# Reading a minibinder's interface with a DUF6972 protein

The starting design is an 86-residue minibinder that rests its first helix, the following loop and its third helix against a DUF6972 family protein from Planctomycetia. Nothing here is measured: both structures and binding effects are computational predictions.

Target sequence: MIDDDPPPGKPPTVAPAAPKGLSGRTGLSYDNKHLQKHLPDTPEAAKLLKKGDAAHVFTDEVTLRRGEAEIIARGKSTGVVRGTERYGLRFDEPVGYRIDPVTGNKLPLHDGELTLDPTTGKYHLMPRTRPAT

Starting binder: DRRERRRFFRQIRELTYAAEAGNPDEPWTAEEAAQARTLLYEARNIYRRILRLYRRSGGRERREYRALLRYVRHAIRYLERKIRAA

Folding the sequences together gives this model.
Amino acid sequence: MIDDDPPPGKPPTVAPAAPKGLSGRTGLSYDNKHLQKHLPDTPEAAKLLKKGDAAHVFTDEVTLRRGEAEIIARGKSTGVVRGTERYGLRFDEPVGYRIDPVTGNKLPLHDGELTLDPTTGKYHLMPRTRPAT
Amino acid sequence: DRRERRRFFRQIRELTYAAEAGNPDEPWTAEEAAQARTLLYEARNIYRRILRLYRRSGGRERREYRALLRYVRHAIRYLERKIRAA
Repeated sequence: MIDDDPPPGKPPTVAPAAPKGLSGRTGLSYDNKHLQKHLPDTPEAAKLLKKGDAAHVFTDEVTLRRGEAEIIARGKSTGVVRGTERYGLRFDEPVGYRIDPVTGNKLPLHDGELTLDPTTGKYHLMPRTRPAT
Repeated sequence: DRRERRRFFRQIRELTYAAEAGNPDEPWTAEEAAQARTLLYEARNIYRRILRLYRRSGGRERREYRALLRYVRHAIRYLERKIRAA
């Protein structure tokens, strides 16, 4: 008796292809309401920690702006969530750290993520605890 | 013992990182909320297990379990808050 192979599993849903990068896109601007909470030693970051949330901060604003330029130039789409586009990049050296709200321990982070609202052109960055896919 | 407390610490840390997979600056999707509910059940189970050990402990061991209870409680409160907002 020849057994048929089981039918293949449901193919994964493939998200629509995003642009390879953002370098050719116009009308983009940093959403400054998300800036300070991702910089070290700010009242906004401290407020997150007081609420029991981790703070994910870049080393400094220079590092944030360099990461911004790098992700715009060569970041890879990691998907679209509720209409917002996400782009990620892993850096060879840490770009920031996660501050644990319980212990205060700092974990170096090598991954940056850019989140873009394509209807407004507004985006912001944060470092992430895991690689962008 | 110390190995067990280290395992709890790693378990809570991994749960916390999984809970943080959603973007904290944006509302969660239904899928992220569903994952968060699974993580919340896990966190509550971890809390109950540590609480039993805490109640039977003393000295340094008790202080360490108390720190672990604080740690998992922060994860629980984070998940509850985010699920409510989703």

On the binder's first helix, Y17 lies against target R98 and L107, while E20 forms a salt bridge with R98. The loop spreads across the target's strands, with binder N23 hydrogen bonding to E113 and T115, and binder D25 engaging K37, H38 and H124. The third helix meets target loop residues V102 and D53.

Each round mutates the incumbent, the best design so far, and is judged against it.

## Charges on the helices

Round 1 changes E to R at position 32 and R to Q at position 81. Binder E32, on the second helix, grazes target R86; R81, on the third, pairs with target D53. Following these mutations, the complex is predicted to be less stable. R32 finds no lasting partner, and Q81 only brushes target K51 and D53. The lost salt bridge could explain this, as could positive charge near R86.

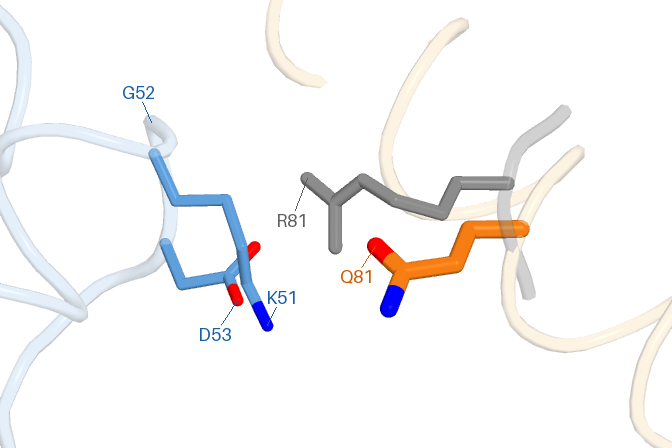
R to Q at position 81, old side chain gray and new orange, with target K51, G52 and D53 in blue. In every panel, a dashed line is a polar contact in that particular model; a bond that most other predictions lack is treated as absent in the text.

Round 2 changes E to D at position 20, where glutamate pairs with target R98 and makes a backbone hydrogen bond to R128. My read of the prediction: probably a large gain in affinity, and this becomes the incumbent. D20 keeps both interactions and adds hydrogen bonds to target H56 and T129. Binder F9 and Y71 settle against target T103 and D100, respectively, though N23 loses its bond to target T115. The shorter acid plausibly lets the binder sit closer while preserving the charge pair.

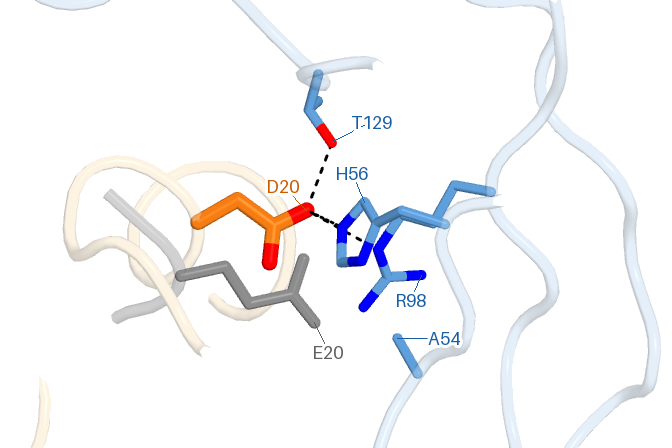
E to D at position 20, with target A54, H56, R98 and T129.

## The first helix and its loop

Round 3 changes T to V at position 16 and W to F at position 28. T16 skims target R98 and D100, and W28 makes a backbone hydrogen bond to target R82. Should the pair be adopted, the target is expected to be held far more weakly. Both replacements keep those contacts, and binder N23 even regains target T115, so the contacts leave this loss unexplained.

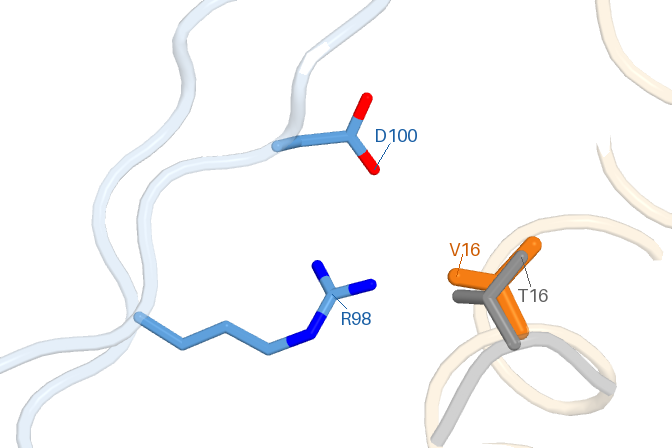
T to V at position 16, beside target R98 and D100.

Round 4 changes Y to R at position 17, whose ring lies against target R98, L107 and T129. Following this mutation, the modelled complex is far less stable. The binder can no longer be placed reliably. Arginine likely sacrifices flat aromatic packing while bringing a repelling charge toward R98.

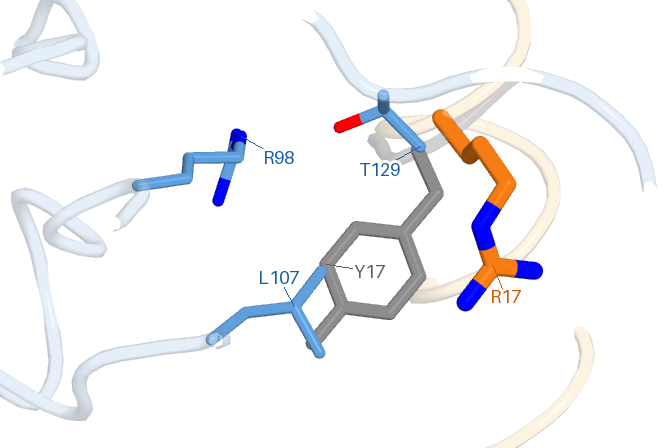
Y to R at position 17, with target R98, L107 and T129.

Round 5 changes N to P at position 23 and E to R at position 26, both in the loop. N23 hydrogen bonds to target E113, while E26 lightly contacts target T84, R86 and T115. My read: probably a large loss in predicted affinity. No dependable binding arrangement emerges. Proline cannot donate asparagine's hydrogen bond, and arginine may repel R86; either could be responsible.

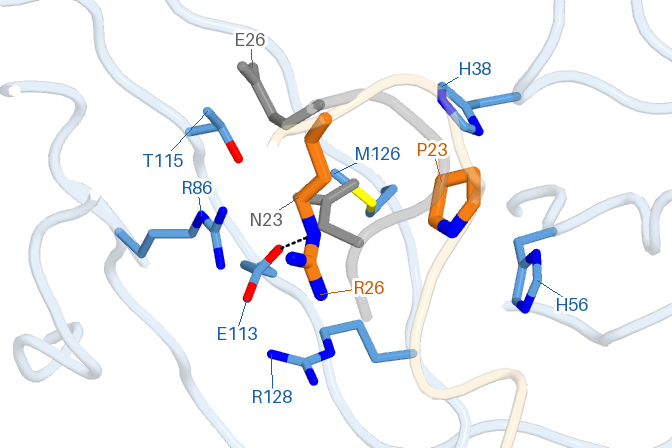
N to P at position 23 and E to R at position 26, with target H38, H56, R86, E113, T115, M126 and R128.

## Facing the target's loops

Round 6 changes A to S at position 21 and R to K at position 81. A21 has a backbone hydrogen bond to target R128, and R81 bridges to target D53. Should these be adopted, the predicted hold on the target will be far weaker. The binder's placement becomes uncertain, so contacts cannot tell us whether the added hydroxyl, the shorter basic side chain or both are at fault.

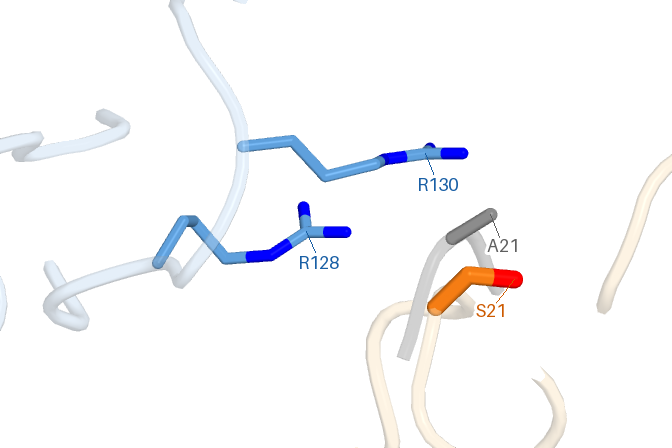
A to S at position 21, near target R128 and R130.

Round 7 changes Y to H at position 78, on the third helix, where tyrosine leans on target D53. Following the swap, the computed complex is less stable. H78 hydrogen bonds to D53, but binder D20 loses its contacts with target T129. The new bond apparently does not compensate for the larger ring's packing.

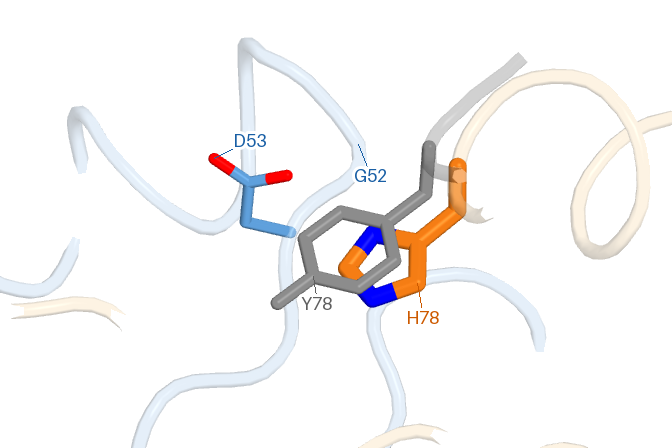
Y to H at position 78, with target G52 and D53.

Round 8 changes A to L at position 30, a second-helix site with no consistent target contact. My read: probably no real difference in predicted affinity, so the incumbent stays. L30 just reaches target R82, and binder E26 gains a salt bridge to target R86. The leucine is probably too peripheral to bury much surface.

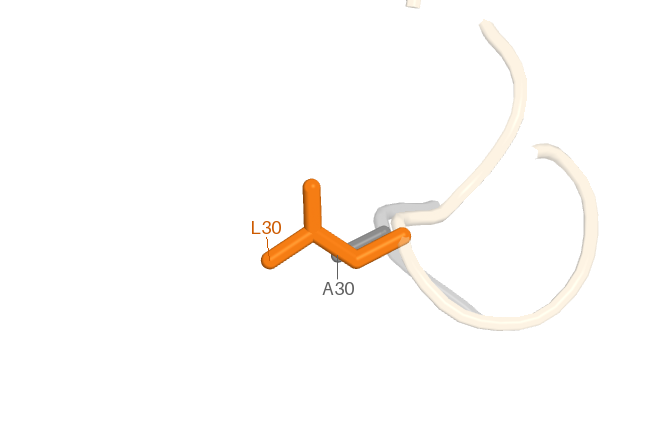
A to L at position 30, with no target residue near enough to draw.

Round 9 changes A to G at position 21, the loop residue whose backbone bonds to target R128. Should glycine be adopted, the target is expected to be held more weakly. The backbone bond survives, so the cost may lie in a floppier loop.

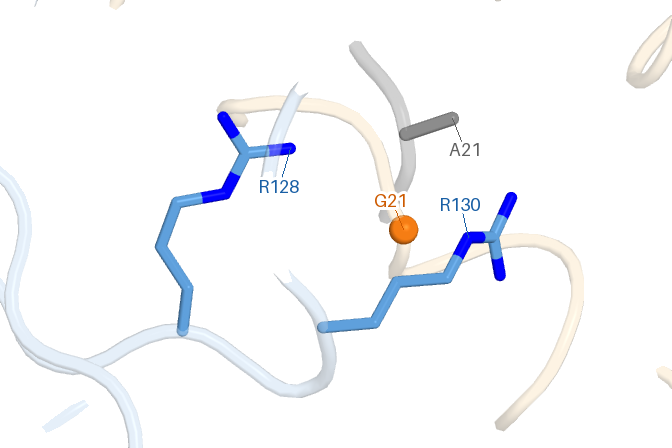
A to G at position 21, with target R128 and R130.

Round 10 changes F to Y at position 9 and W to F at position 28. F9, on the first helix, rests on target T103, and W28 has its backbone bond to target R82. Following these mutations, the complex is predicted to be far more stable, and both join D20 in the incumbent.

Y9 still rests on T103, while F28 only grazes R82. Binder N23 regains its bond to target T115 and packs against M126, whereas binder D20 gives up its hydrogen bond to H56 and its contacts with T129. A better-seated loop may explain the gain, but neither mutation can take sole credit. F28 also appears in round 3's losing pair, so it does not guarantee improvement.

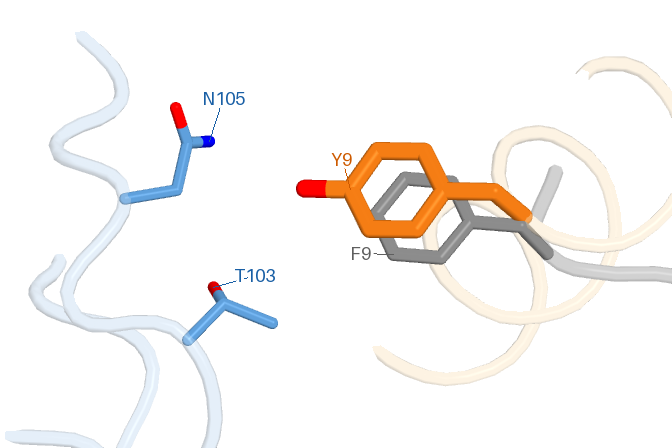
F to Y at position 9, with target T103 and N105.

## Among the target's arginines

Round 11 changes E to K at position 14 and E to D at position 26. E14, on the first helix, brushes target R130; E26 now skims target R82, R86 and T115. My read of the model: probably a large loss in affinity. D26 forms a salt bridge with R86, but K14 has no stable contact and binder A21 loses its packing against R130. Lysine may repel that arginine, though the two mutations' effects cannot be separated.

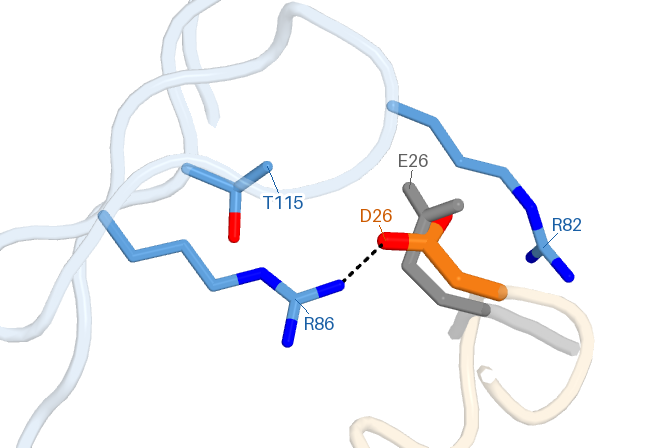
E to D at position 26, with target R82, R86 and T115.

Round 12 changes T to E at position 16, at the edge of target R98 and D100. Should it be adopted, the predicted grip will be far weaker. The model finds no convincing placement. Glutamate may crowd this spot or repel D100. Valine's presence in an earlier losing pair also fits a preference for something small and polar, without proving it.

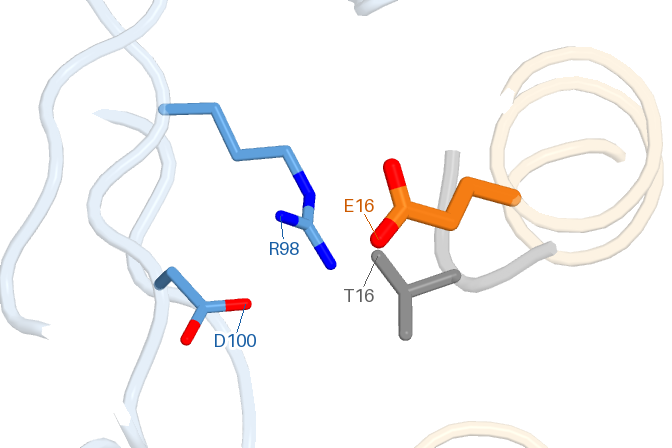
T to E at position 16, beside target R98 and D100.

Round 13 tries A to G at position 21 on the current incumbent, where alanine packs against target R130 as well as bonding to R128. Following the mutation, the modelled complex is less stable. G21 keeps the backbone bond but loses the packing, and new hydrogen bonds from binder A18 to R130 and binder D20 to target H56 do not rescue it. Both glycine results suggest that alanine's methyl group steadies the loop.

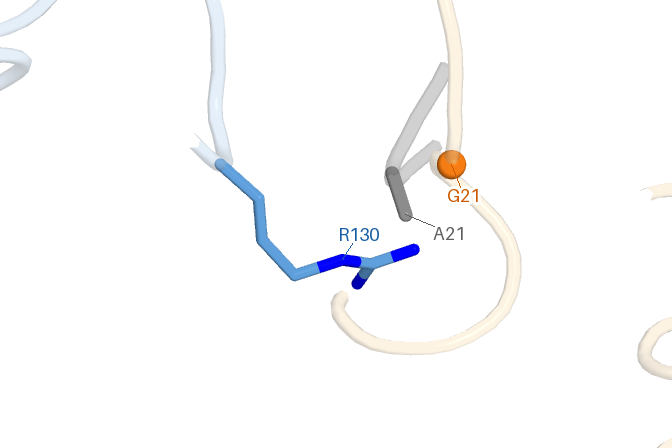
A to G at position 21, next to target R130.

Round 14 changes P to Q at position 27, where the loop presses on target R82 and makes a backbone hydrogen bond to it. My read: probably a large drop in predicted affinity. Q27 still packs and hydrogen bonds with R82, and adds a backbone bond to target R86. However, binder N23 loses its packing against R86 and M126, and binder P24 against H56. Proline's rigid ring likely holds these neighbors in position.

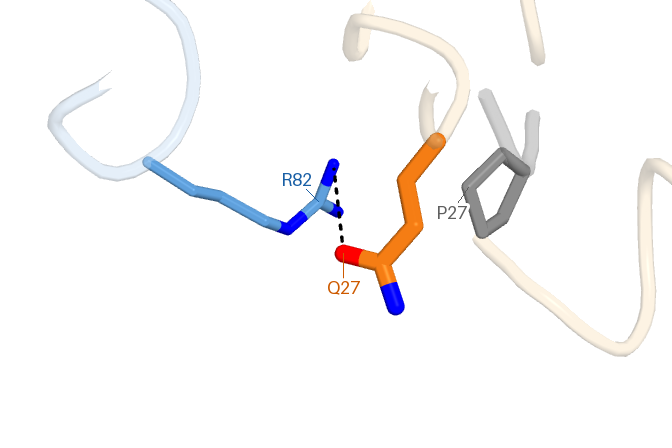
P to Q at position 27, with target R82.

## Over the target's strands

Round 15 changes D to T at position 20, where aspartate sits against target H56 and pairs with R98. Should threonine be adopted, the target is expected to be held much more weakly. T20 offers R98 a hydrogen bond in place of the salt bridge, and binder P27 loses its backbone bond to target R82. A short side chain seems insufficient without the negative charge.

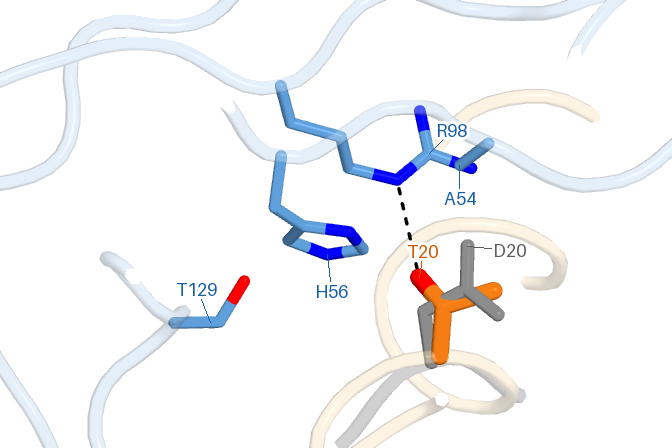
D to T at position 20, with target A54, H56, R98 and T129.

Round 16 changes D to Y at position 20, replacing the same partner of target H56 and R98. Following this mutation, the computed complex is far less stable. Y20 spreads over target A54, R98 and P101 and makes a backbone bond to H56, but the salt bridge is gone and binder Y17 no longer packs against R98. The bulky neutral ring probably disrupts more useful contacts than it creates.

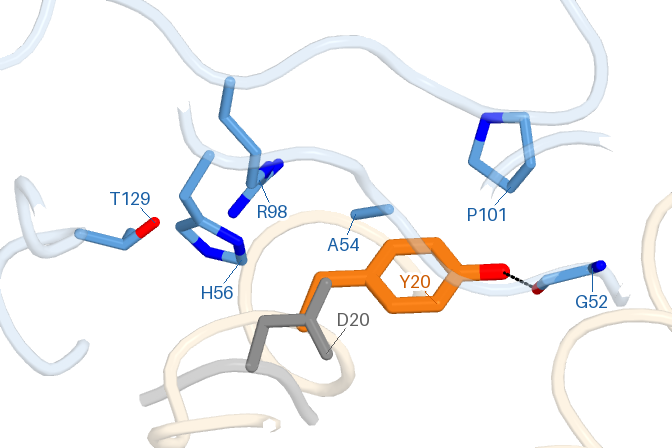
D to Y at position 20, with target G52, A54, H56, R98, P101 and T129.

Round 17 changes G to W at position 22 and N to I at position 23. G22 grazes target R128; N23 hydrogen bonds to target E113 and T115 and lies against R86 and M126. My read: probably a large loss in modelled affinity. No trustworthy bound arrangement results. Tryptophan may not fit the turn, and isoleucine cannot make asparagine's side-chain hydrogen bonds, so either could matter.

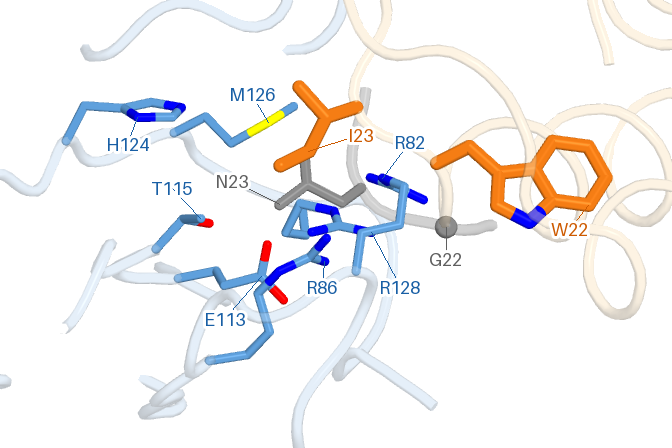
G to W at position 22 and N to I at position 23, with target R82, R86, E113, T115, H124, M126 and R128.

Round 18 changes P to F at position 24, which nestles against target H56 and M126. Should it be adopted, the predicted hold will be far weaker. Where the binder sits becomes unclear. Phenylalanine probably adds too much bulk while removing a backbone constraint.

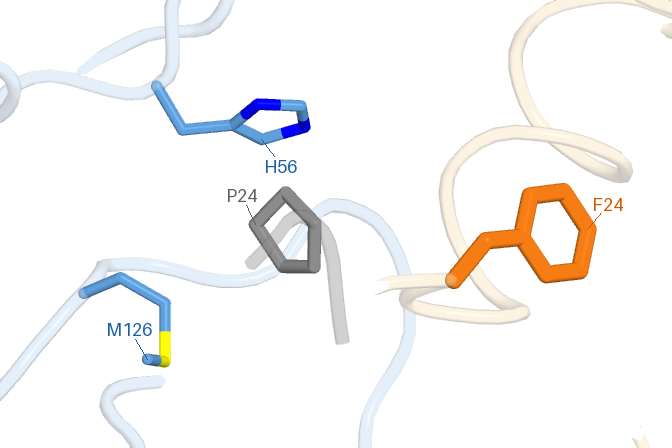
P to F at position 24, laid onto the earlier design's pose, with target H56 and M126.

## What this target wants

The best design comes from round 10 and is predicted to bind far better than the start. It carries F to Y at position 9, E to D at position 20 and W to F at position 28.

Final binder: DRRERRRFYRQIRELTYAADAGNPDEPFTAEEAAQARTLLYEARNIYRRILRLYRRSGGRERREYRALLRYVRHAIRYLERKIRAA

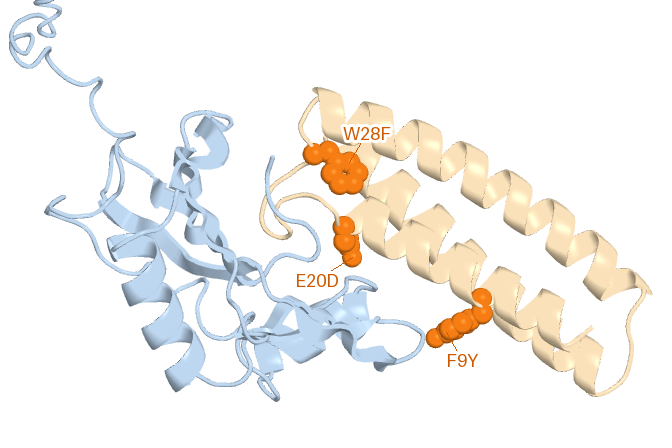
The final complex, with the target pale blue, the binder pale orange and side chains that differ from the start as orange spheres.

On the binder's first helix, the predictions favor a short acid at position 20 and an aromatic ring at 17, both meeting target R98, with threonine kept at 16. Binder Y9 and F28 are supported as a pair.

In the loop, they favor compact residues that preserve its shape: alanine at 21, prolines at 24 and 27, and G22 together with N23, which bonds to target E113 and T115. Binder D25, never varied, supplies an acid for target K37.

On the third helix, the rings of Y71 and H74 cover target V102, while Y78 and R81 meet target D53, with tyrosine preferred over histidine at 78.

The predictions argue against new positive charges near the target's arginines, a neutral residue at 20, and extra bulk or flexibility in the loop. An added hydrogen bond or salt bridge is a poor trade when it unsettles the neighboring contacts.